# Side-chain swaps in a minibinder against a bacterial CRM domain-containing protein

Target, a bacterial CRM domain-containing protein: MDLTGKQRRHLRALGHHLDPVVQLGKAGLTDGVVAAVDAALERHELVKVRLGTECPDELDDVADTLSERLRAAVAQTLGRTILLYRRHPKEPKIKLPAGS

Starting design, an 89-residue minibinder: GPSLAERARERIRALLASEGYPGLLPIPLESEEQLREARRAFAGEDRAVIYEYDGRPYLSVEFEDADSEEARELFAAFEAFRERIRRLQ

Co-folded model of the target and the binder:
Amino acid sequence: MDLTGKQRRHLRALGHHLDPVVQLGKAGLTDGVVAAVDAALERHELVKVRLGTECPDELDDVADTLSERLRAAVAQTLGRTILLYRRHPKEPKIKLPAGS
Amino acid sequence: GPSLAERARERIRALLASEGYPGLLPIPLESEEQLREARRAFAGEDRAVIYEYDGRPYLSVEFEDADSEEARELFAAFEAFRERIRRLQ
């Protein structure tokens, strides 16, 4: 899923209001974490994920893996958080601006 | 004292350092007048986002750098807007 710059800015603005709903611990990016993020994206479309200080994985690697496995766009990486977006195919909640 | 341009650059740098890649804290728009002013002031400005969260409208403005003329102009527009909406409550 490709987002325009305007759409990414819209998602980042919304993201300021969000707390992380999934946190990676010392086991890193496990299949259980991926499943939890998938469920959160299905429910909310826009999800913030945090890498705890004990997480051994690198932020950009985690973001890339989640994006590829879950077919989600990375709207932002900030500190130790990743903001992920996936439009619900049938019941979208987030209205994004038209592309330009 | 530092010039207006120098102060703008310092403020933008502080925001970029605290927010990482270019975000600002959203400003709530607390009346229809404030919302109309935000729409007018930032019409056509792709770096400004007007959106709803939890039933309330907000304005967010992103700065991409501290050193460009475009960043200084956007910051000046943002500060002027903040001053104007203070009077629209």
């Amino acid at each position: 899923m490709d987002l325009t710059g305007k759409q990414r800015r819209h998602l980042r603005a919304l993201g300021h209001h969000l707390d992380p709903v999934v946190q990676l611990g010392k086991a890193g990016l496990t299949d259980g974490v991926v499943a939890a993020v998938d469920a959160a994206l299905e429910r909310h479309e826009l999800v913030k994920v945090r890498l705890g200080t004990e997480c051994p994985d690198e932020l950009d690697d985690v973001a890339d893996t989640l994006s590829e496995r879950l077919r989600a766009a990375v709207a932002q990486t900030l500190g130790r958080t990743i903001l992920l977006y996936r439009r619900h195919p049938k019941e979208p909640k987030i209205k994004l601006p038209a592309g330009s | 004292g530092p010039s207006l341009a120098e102060r703008a650059r310092e403020r933008i740098r502080a925001l970029l350092a605290s927010e990482g890649y270019p975000g600002l804290l959203p400003i709530p728009l607390e009346s229809e007048e404030q919302l109309r002013e935000a729409r007018r002031a930032f019409a056509g400005e792709d770096r400004a986002v007007i959106y709803e969260y939890d039933g309330r409208p907000y304005l967010s403005v992103e700065f991409e750098d501290a050193d460009s003329e475009e960043a200084r102009e956007l910051f000046a527009a943002f500060e002027a807007f903040r001053e104007r909406i203070r009077r629209l409550q």

The site centres on a target helix that presents Arg9, His10, Arg12, Ala13, Leu14, His16 and His17. The two arginines offer positive charge and long side chains to lie against, while the alanine, leucine and histidines offer nonpolar surface and rings.

The starting binder meets this helix mainly with its strands. Binder Val49 rests against target Arg9, His10 and Ala13, and binder Tyr51 covers target Ala13, Leu14 and His17, with a hydrogen bond to the last. Binder Pro26, Tyr53 and Tyr58 also gather around target His17, with Pro26 reaching His16 as well. At the arginines, binder Glu62 lies along Arg9 and forms a salt bridge with Arg12, binder Tyr21 contacts Arg12, and binder Asp46 makes a backbone hydrogen bond to Arg9.

All structures and effects described here are computed, and none comes from an experiment. Each mutant is made from the baseline, the best design so far, and compared with it.

## p.Val49Met

Replacing binder Val49, on the second strand, with methionine is predicted to be damaging. Valine contacts target Arg9, His10 and Ala13, whereas methionine keeps the first two and loses Ala13. A short, branched side chain probably fits this patch of helix more closely than a long, flexible one. Val49 stays.

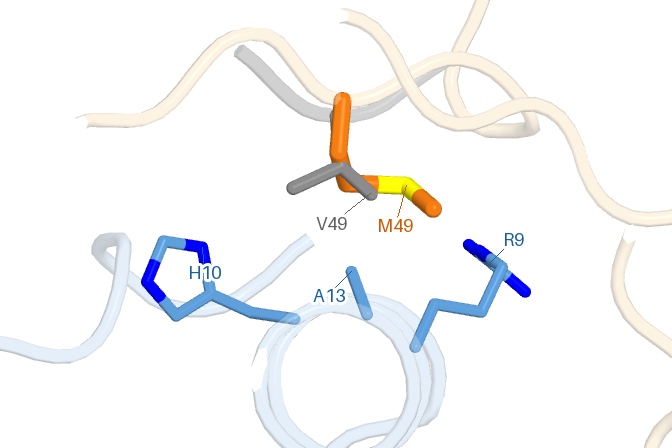
The p.Val49Met swap beside target Arg9, His10 and Ala13, with the old side chain in gray, the new one in orange and target residues in blue. Each close-up shows one of several predicted models, with close polar atoms joined by dashes; some don't hold up in repeat predictions, and the text doesn't count them.

## p.Leu24Val and p.Glu62Lys

Together, p.Leu24Val on the binder's first strand and p.Glu62Lys on its third are predicted to be severely damaging. In the baseline, Leu24 only grazes target His16, while Glu62 lies against target Arg9 and pairs with Arg12. The mutant cannot be placed reliably on the target, so its contacts are unknown. Putting a positive lysine beside two arginines is a plausible cause, but the effects of the two swaps are not separated. Neither is kept.

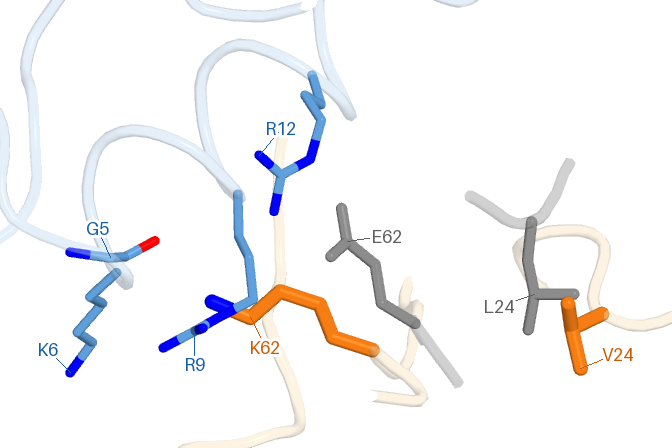
The p.Glu62Lys and p.Leu24Val swaps, laid onto the baseline's pose, with target Gly5, Lys6, Arg9 and Arg12.

## p.Arg47Ala

The binder loop swap p.Arg47Ala is predicted to be damaging. Arginine and alanine both make only marginal contact with target Arg9. Elsewhere, binder Tyr53 gains target Leu14 and binder Val49 loses target Ala13. The loop may influence how the neighbouring strand sits, although the contacts at position 47 itself do not explain the result. The baseline is unchanged.

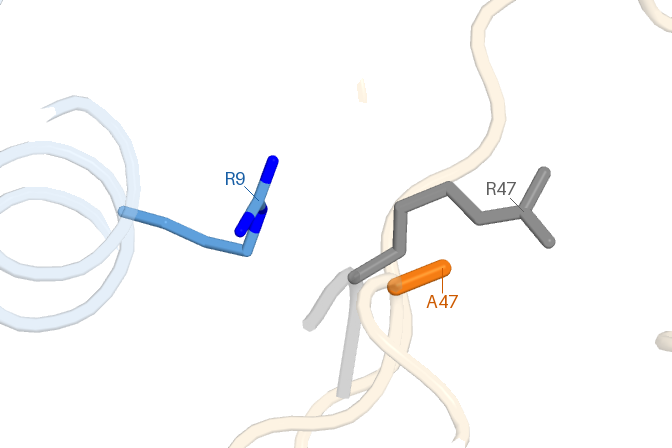
The p.Arg47Ala swap with target Arg9.

## p.Tyr51Trp

Tryptophan in place of binder Tyr51, on the second strand, is predicted to be highly damaging. Tyrosine spans target Ala13, Leu14 and His17 and hydrogen-bonds to His17, and the mutant yields no dependable binding arrangement. The larger indole may not fit this central position, and it cannot offer a hydrogen bond with the geometry of the tyrosine hydroxyl. Tyr51 is retained.

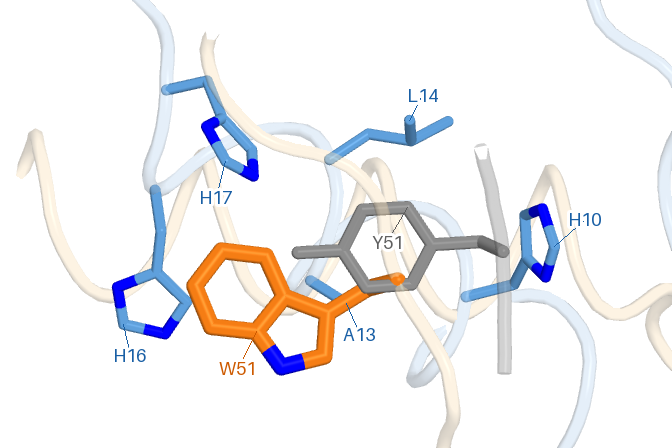
The p.Tyr51Trp swap, superimposed on the baseline's pose, with target His10, Ala13, Leu14, His16 and His17.

## p.Ser60Met

A strongly damaging effect is predicted for p.Ser60Met, on the binder's third strand. Serine sits at the edge of contact with target Ala13, and with methionine the binder's placement becomes uncertain. A light contact need not mean spare room: the longer side chain may keep the sheet from settling against the helix. Ser60 remains.

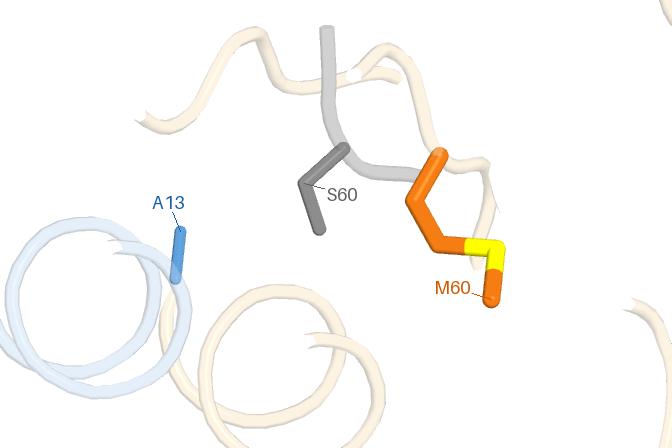
The p.Ser60Met swap, laid onto the baseline's pose, with target Ala13.

## p.Val49Leu

Leucine at binder position 49 is predicted to be damaging. Of valine's contacts with target Arg9, His10 and Ala13, only His10 survives. Both leucine and methionine are hydrophobic and both lose Ala13, which suggests that the position depends on valine's compact, beta-branched shape, a shape that also suits a strand. The swap is dropped.

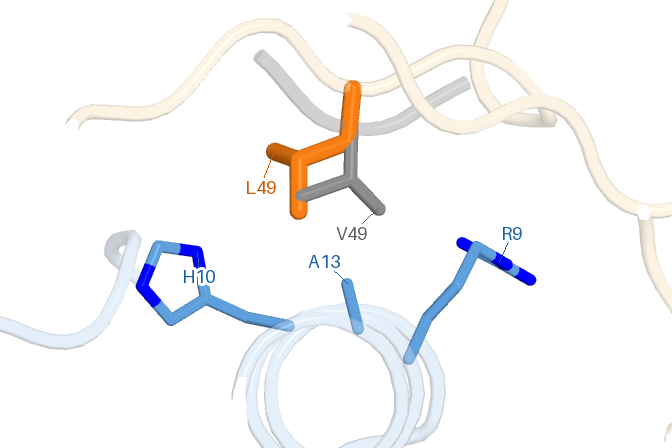
The p.Val49Leu swap with target Arg9, His10 and Ala13.

## p.Gly23Leu

On the binder's first strand, p.Gly23Leu is predicted to be tolerated, with essentially no change. Neither glycine nor leucine holds a consistent contact with the target, so the added nonpolar surface apparently finds no partner. The baseline keeps Gly23.

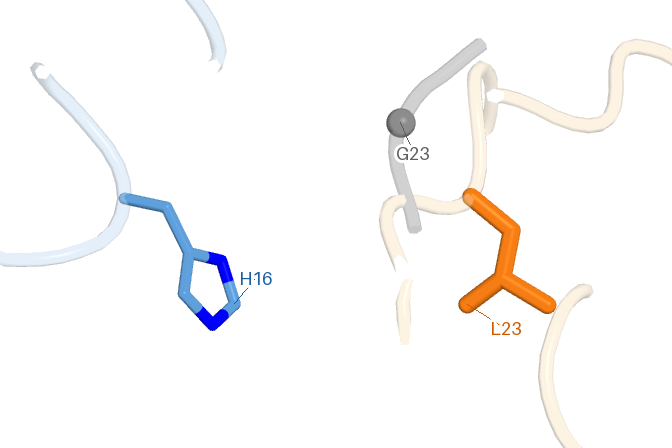
The p.Gly23Leu swap with target His16.

## p.Leu24Ile

Exchanging binder Leu24 for isoleucine is predicted to be advantageous. Where leucine merely brushes target His16, isoleucine sits against both Arg12 and His16. The two side chains have the same size, so the gain probably comes from shape: branching nearer the backbone may steady the first strand and direct nonpolar surface toward two target residues one helical turn apart. This mutant becomes the baseline.

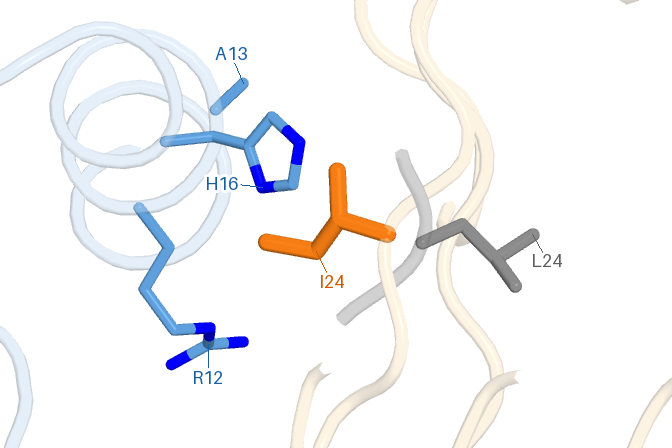
The p.Leu24Ile swap with target Arg12, Ala13 and His16.

## p.Ile24Arg and p.Tyr58Phe

The mutant combining p.Ile24Arg with p.Tyr58Phe, on the binder's third strand, is predicted to be severely damaging. Arg24 has no lasting target contact, giving up isoleucine's hold on Arg12 and His16, while Phe58 meets target His17 as tyrosine does. Binder Pro22 also loses the contact with target Arg12 that it has in the baseline, and a new salt bridge from binder Glu64 to target Arg9 does not compensate. Repulsion between binder Arg24 and target Arg12 is a reasonable inference, though a cost from Phe58 cannot be excluded. Both swaps are discarded.

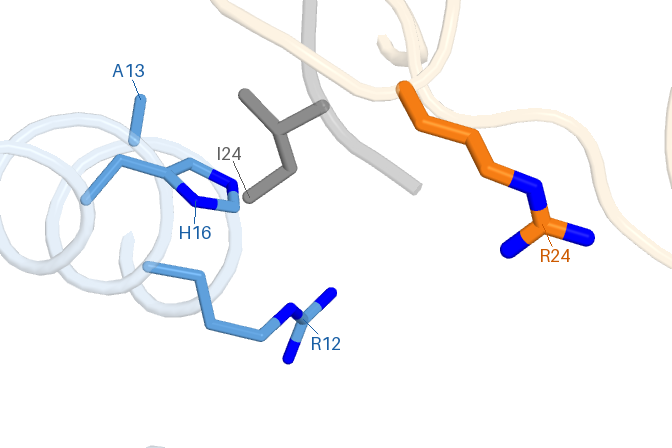
The p.Ile24Arg swap with target Arg12, Ala13 and His16.

## p.Tyr58Trp

Tryptophan at binder position 58 is predicted to be advantageous. Old and new rings both lie against target His17, so no new partner accounts for the gain. The broader indole may cover the histidine more fully, and this position seems to have room that position 51 lacks. Trp58 joins Ile24 in the baseline.

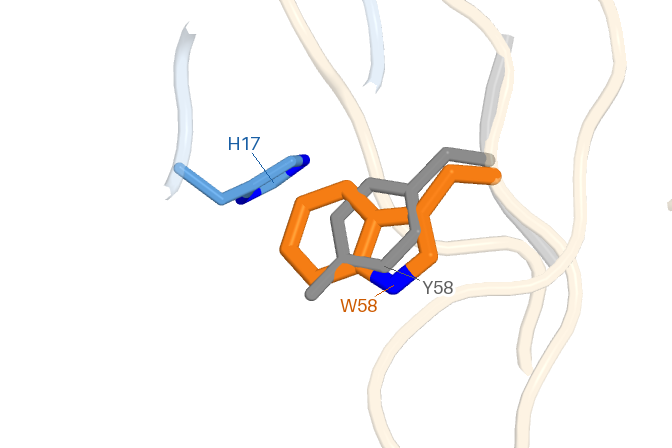
The p.Tyr58Trp swap with target His17.

## p.Ile24Gln

A damaging effect is predicted when glutamine replaces binder Ile24. Glutamine makes a hydrogen bond to the backbone of target Arg12 but gives up isoleucine's packing against Arg12 and His16. A polar group must shed water to form such a bond, and here the trade appears to be worth less than a close nonpolar fit. Ile24 stays.

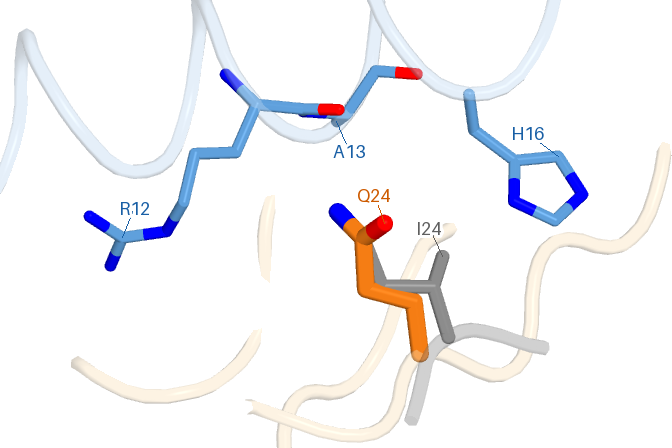
The p.Ile24Gln swap with target Arg12, Ala13 and His16.

## p.Glu62Asp

Shortening binder Glu62 to aspartate is predicted to be highly damaging. Aspartate still contacts target Arg9 and forms the salt bridge with Arg12, and binder Glu64 now also lies against Arg12 and pairs with it. However, binder Pro22 loses target Arg12 and binder Ile24 loses target His16. Reaching the shorter acid may shift the arginine or the whole binder at the expense of nearby packing, so charge alone appears insufficient. Glu62 is retained.

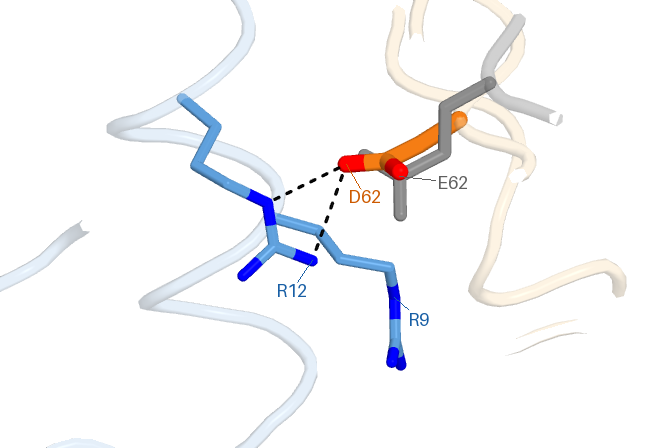
The p.Glu62Asp swap with target Arg9 and Arg12.

## p.Glu62Leu

Leucine at binder position 62 is predicted to be strongly damaging. It touches target Arg9 and Arg12 but cannot form glutamate's salt bridge, and binder Glu64 pairs with Arg12 instead. Binder Pro22 and Ile24 both lose Arg12, while Pro22 gains target Leu78 and binder Tyr21 gains target His16. Taken with the aspartate mutant, this rearrangement suggests that position 62 needs both the charge and the reach of glutamate. The baseline is unchanged.

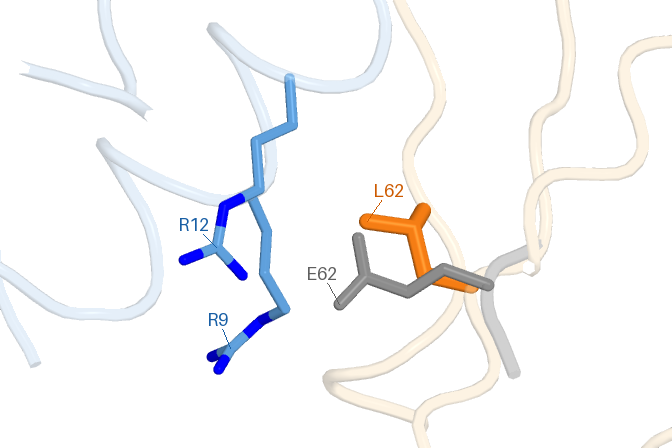
The p.Glu62Leu swap with target Arg9 and Arg12.

## p.Glu52Gly

Removing the side chain of binder Glu52, on the second strand, is predicted to be tolerated and about neutral. Glutamate and glycine alike only skim target Leu14. Side chains alternate faces along a strand, so this one probably points away from the surface formed by binder Tyr51 and Tyr53. The swap is not carried forward.

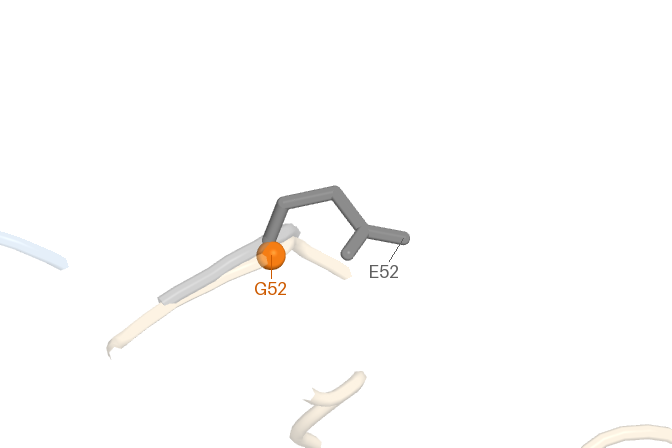
The p.Glu52Gly swap, with no target residue near enough to be drawn.

## p.Glu19Gln and p.Tyr53Phe

Pairing p.Glu19Gln, in the binder's first helix, with p.Tyr53Phe, on its second strand, is predicted to be advantageous. Glu19 has only glancing contact with target His16 and Leu78, whereas Gln19 settles against His16. Phe53 keeps tyrosine's contact with target His17 and adds Leu14. A neutral amide may be easier to bury beside the histidine, and a ring without a hydroxyl may better suit the leucine. Either swap or both could be responsible, and both enter the baseline.

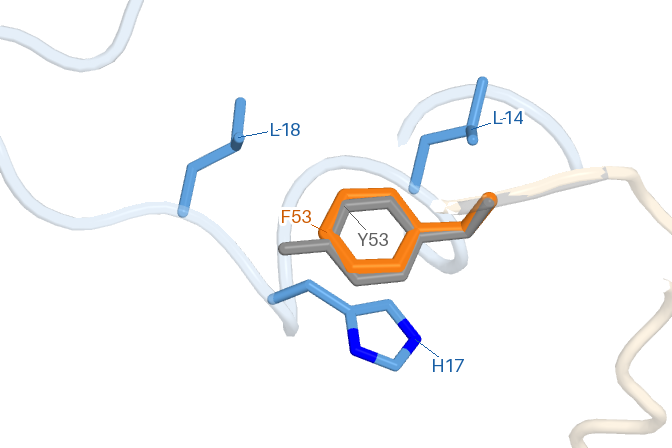
The p.Tyr53Phe swap with target Leu14, His17 and Leu18.

## p.Gln89Arg

At the binder's C terminus, p.Gln89Arg is predicted to be tolerated, making no appreciable difference. Neither residue engages the target consistently, so the added charge is probably too remote to matter. Gln89 remains.

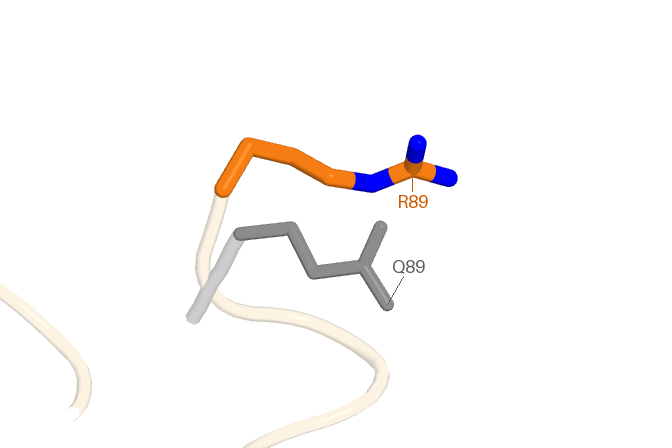
The p.Gln89Arg swap, with no target residue close enough to appear.

## p.Ser18Ala and p.Pro22Thr

The combination of p.Ser18Ala, in the binder's first helix, and p.Pro22Thr, in the following loop, is predicted to be severely damaging. Position 18 has no stable target contact with either side chain. Pro22 rests against target Arg12, a contact that threonine loses, and binder Glu62 also comes away from target Arg9. Proline's rigid ring may hold the loop in a useful shape, but neither swap is tested alone. Neither is kept.

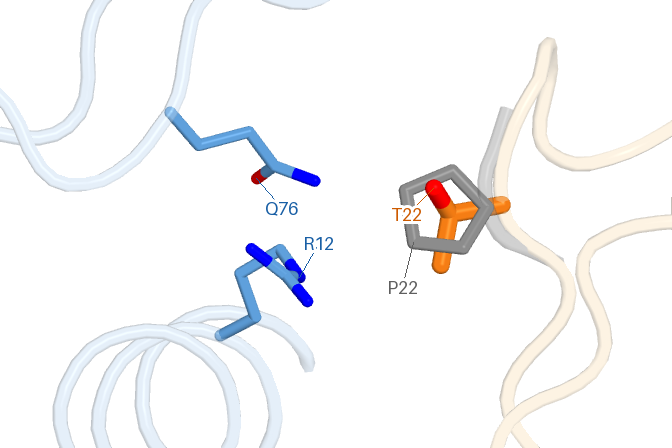
The p.Pro22Thr swap with target Arg12 and Gln76.

## The final design

The best design carries p.Glu19Gln, p.Leu24Ile, p.Tyr53Phe and p.Tyr58Trp. It is predicted to be far better than the starting design, and its interface is modelled with confidence.

Final sequence: GPSLAERARERIRALLASQGYPGILPIPLESEEQLREARRAFAGEDRAVIYEFDGRPWLSVEFEDADSEEARELFAAFEAFRERIRRLQ

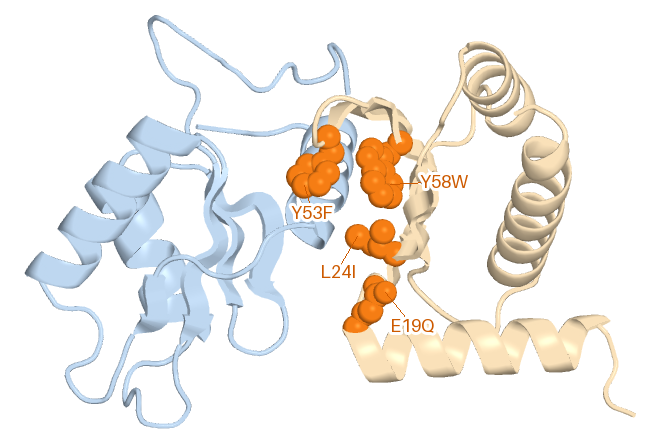
The whole final complex, with the target in pale blue, the binder in pale orange and the side chains that differ from the start as orange spheres.

## What this target wants from a binder

Around target Arg9 and Arg12, the predictions favor a glutamate at binder position 62, supported by closely fitting nonpolar residues. These are Val49 against target Arg9, His10 and Ala13, Ile24 against Arg12 and His16, and probably Pro22 against Arg12. Binder Asp46 adds a backbone hydrogen bond to Arg9, though that position is untested.

Toward target Leu14 and His17, they favor an aromatic cluster on the binder: a hydrogen-bonding tyrosine at 51, tryptophan at 58 and phenylalanine at 53. Binder Gln19 and the untested Pro26 help to cover target His16, with Gln19 and Phe53 supported only as a pair.

The predictions argue against larger side chains at binder positions 49, 51 and 60, a polar residue at 24, a shorter or uncharged residue at 62, and alanine at 47. Positive charge facing the target arginines and replacement of Pro22 also look unfavorable, although that evidence comes from double mutants. The swaps tried at binder positions 23, 52 and 89 make little difference. Overall, the predictions favor modest refinements of side chains that already border the target helix, with binder Val49, Tyr51 and Glu62 left in place.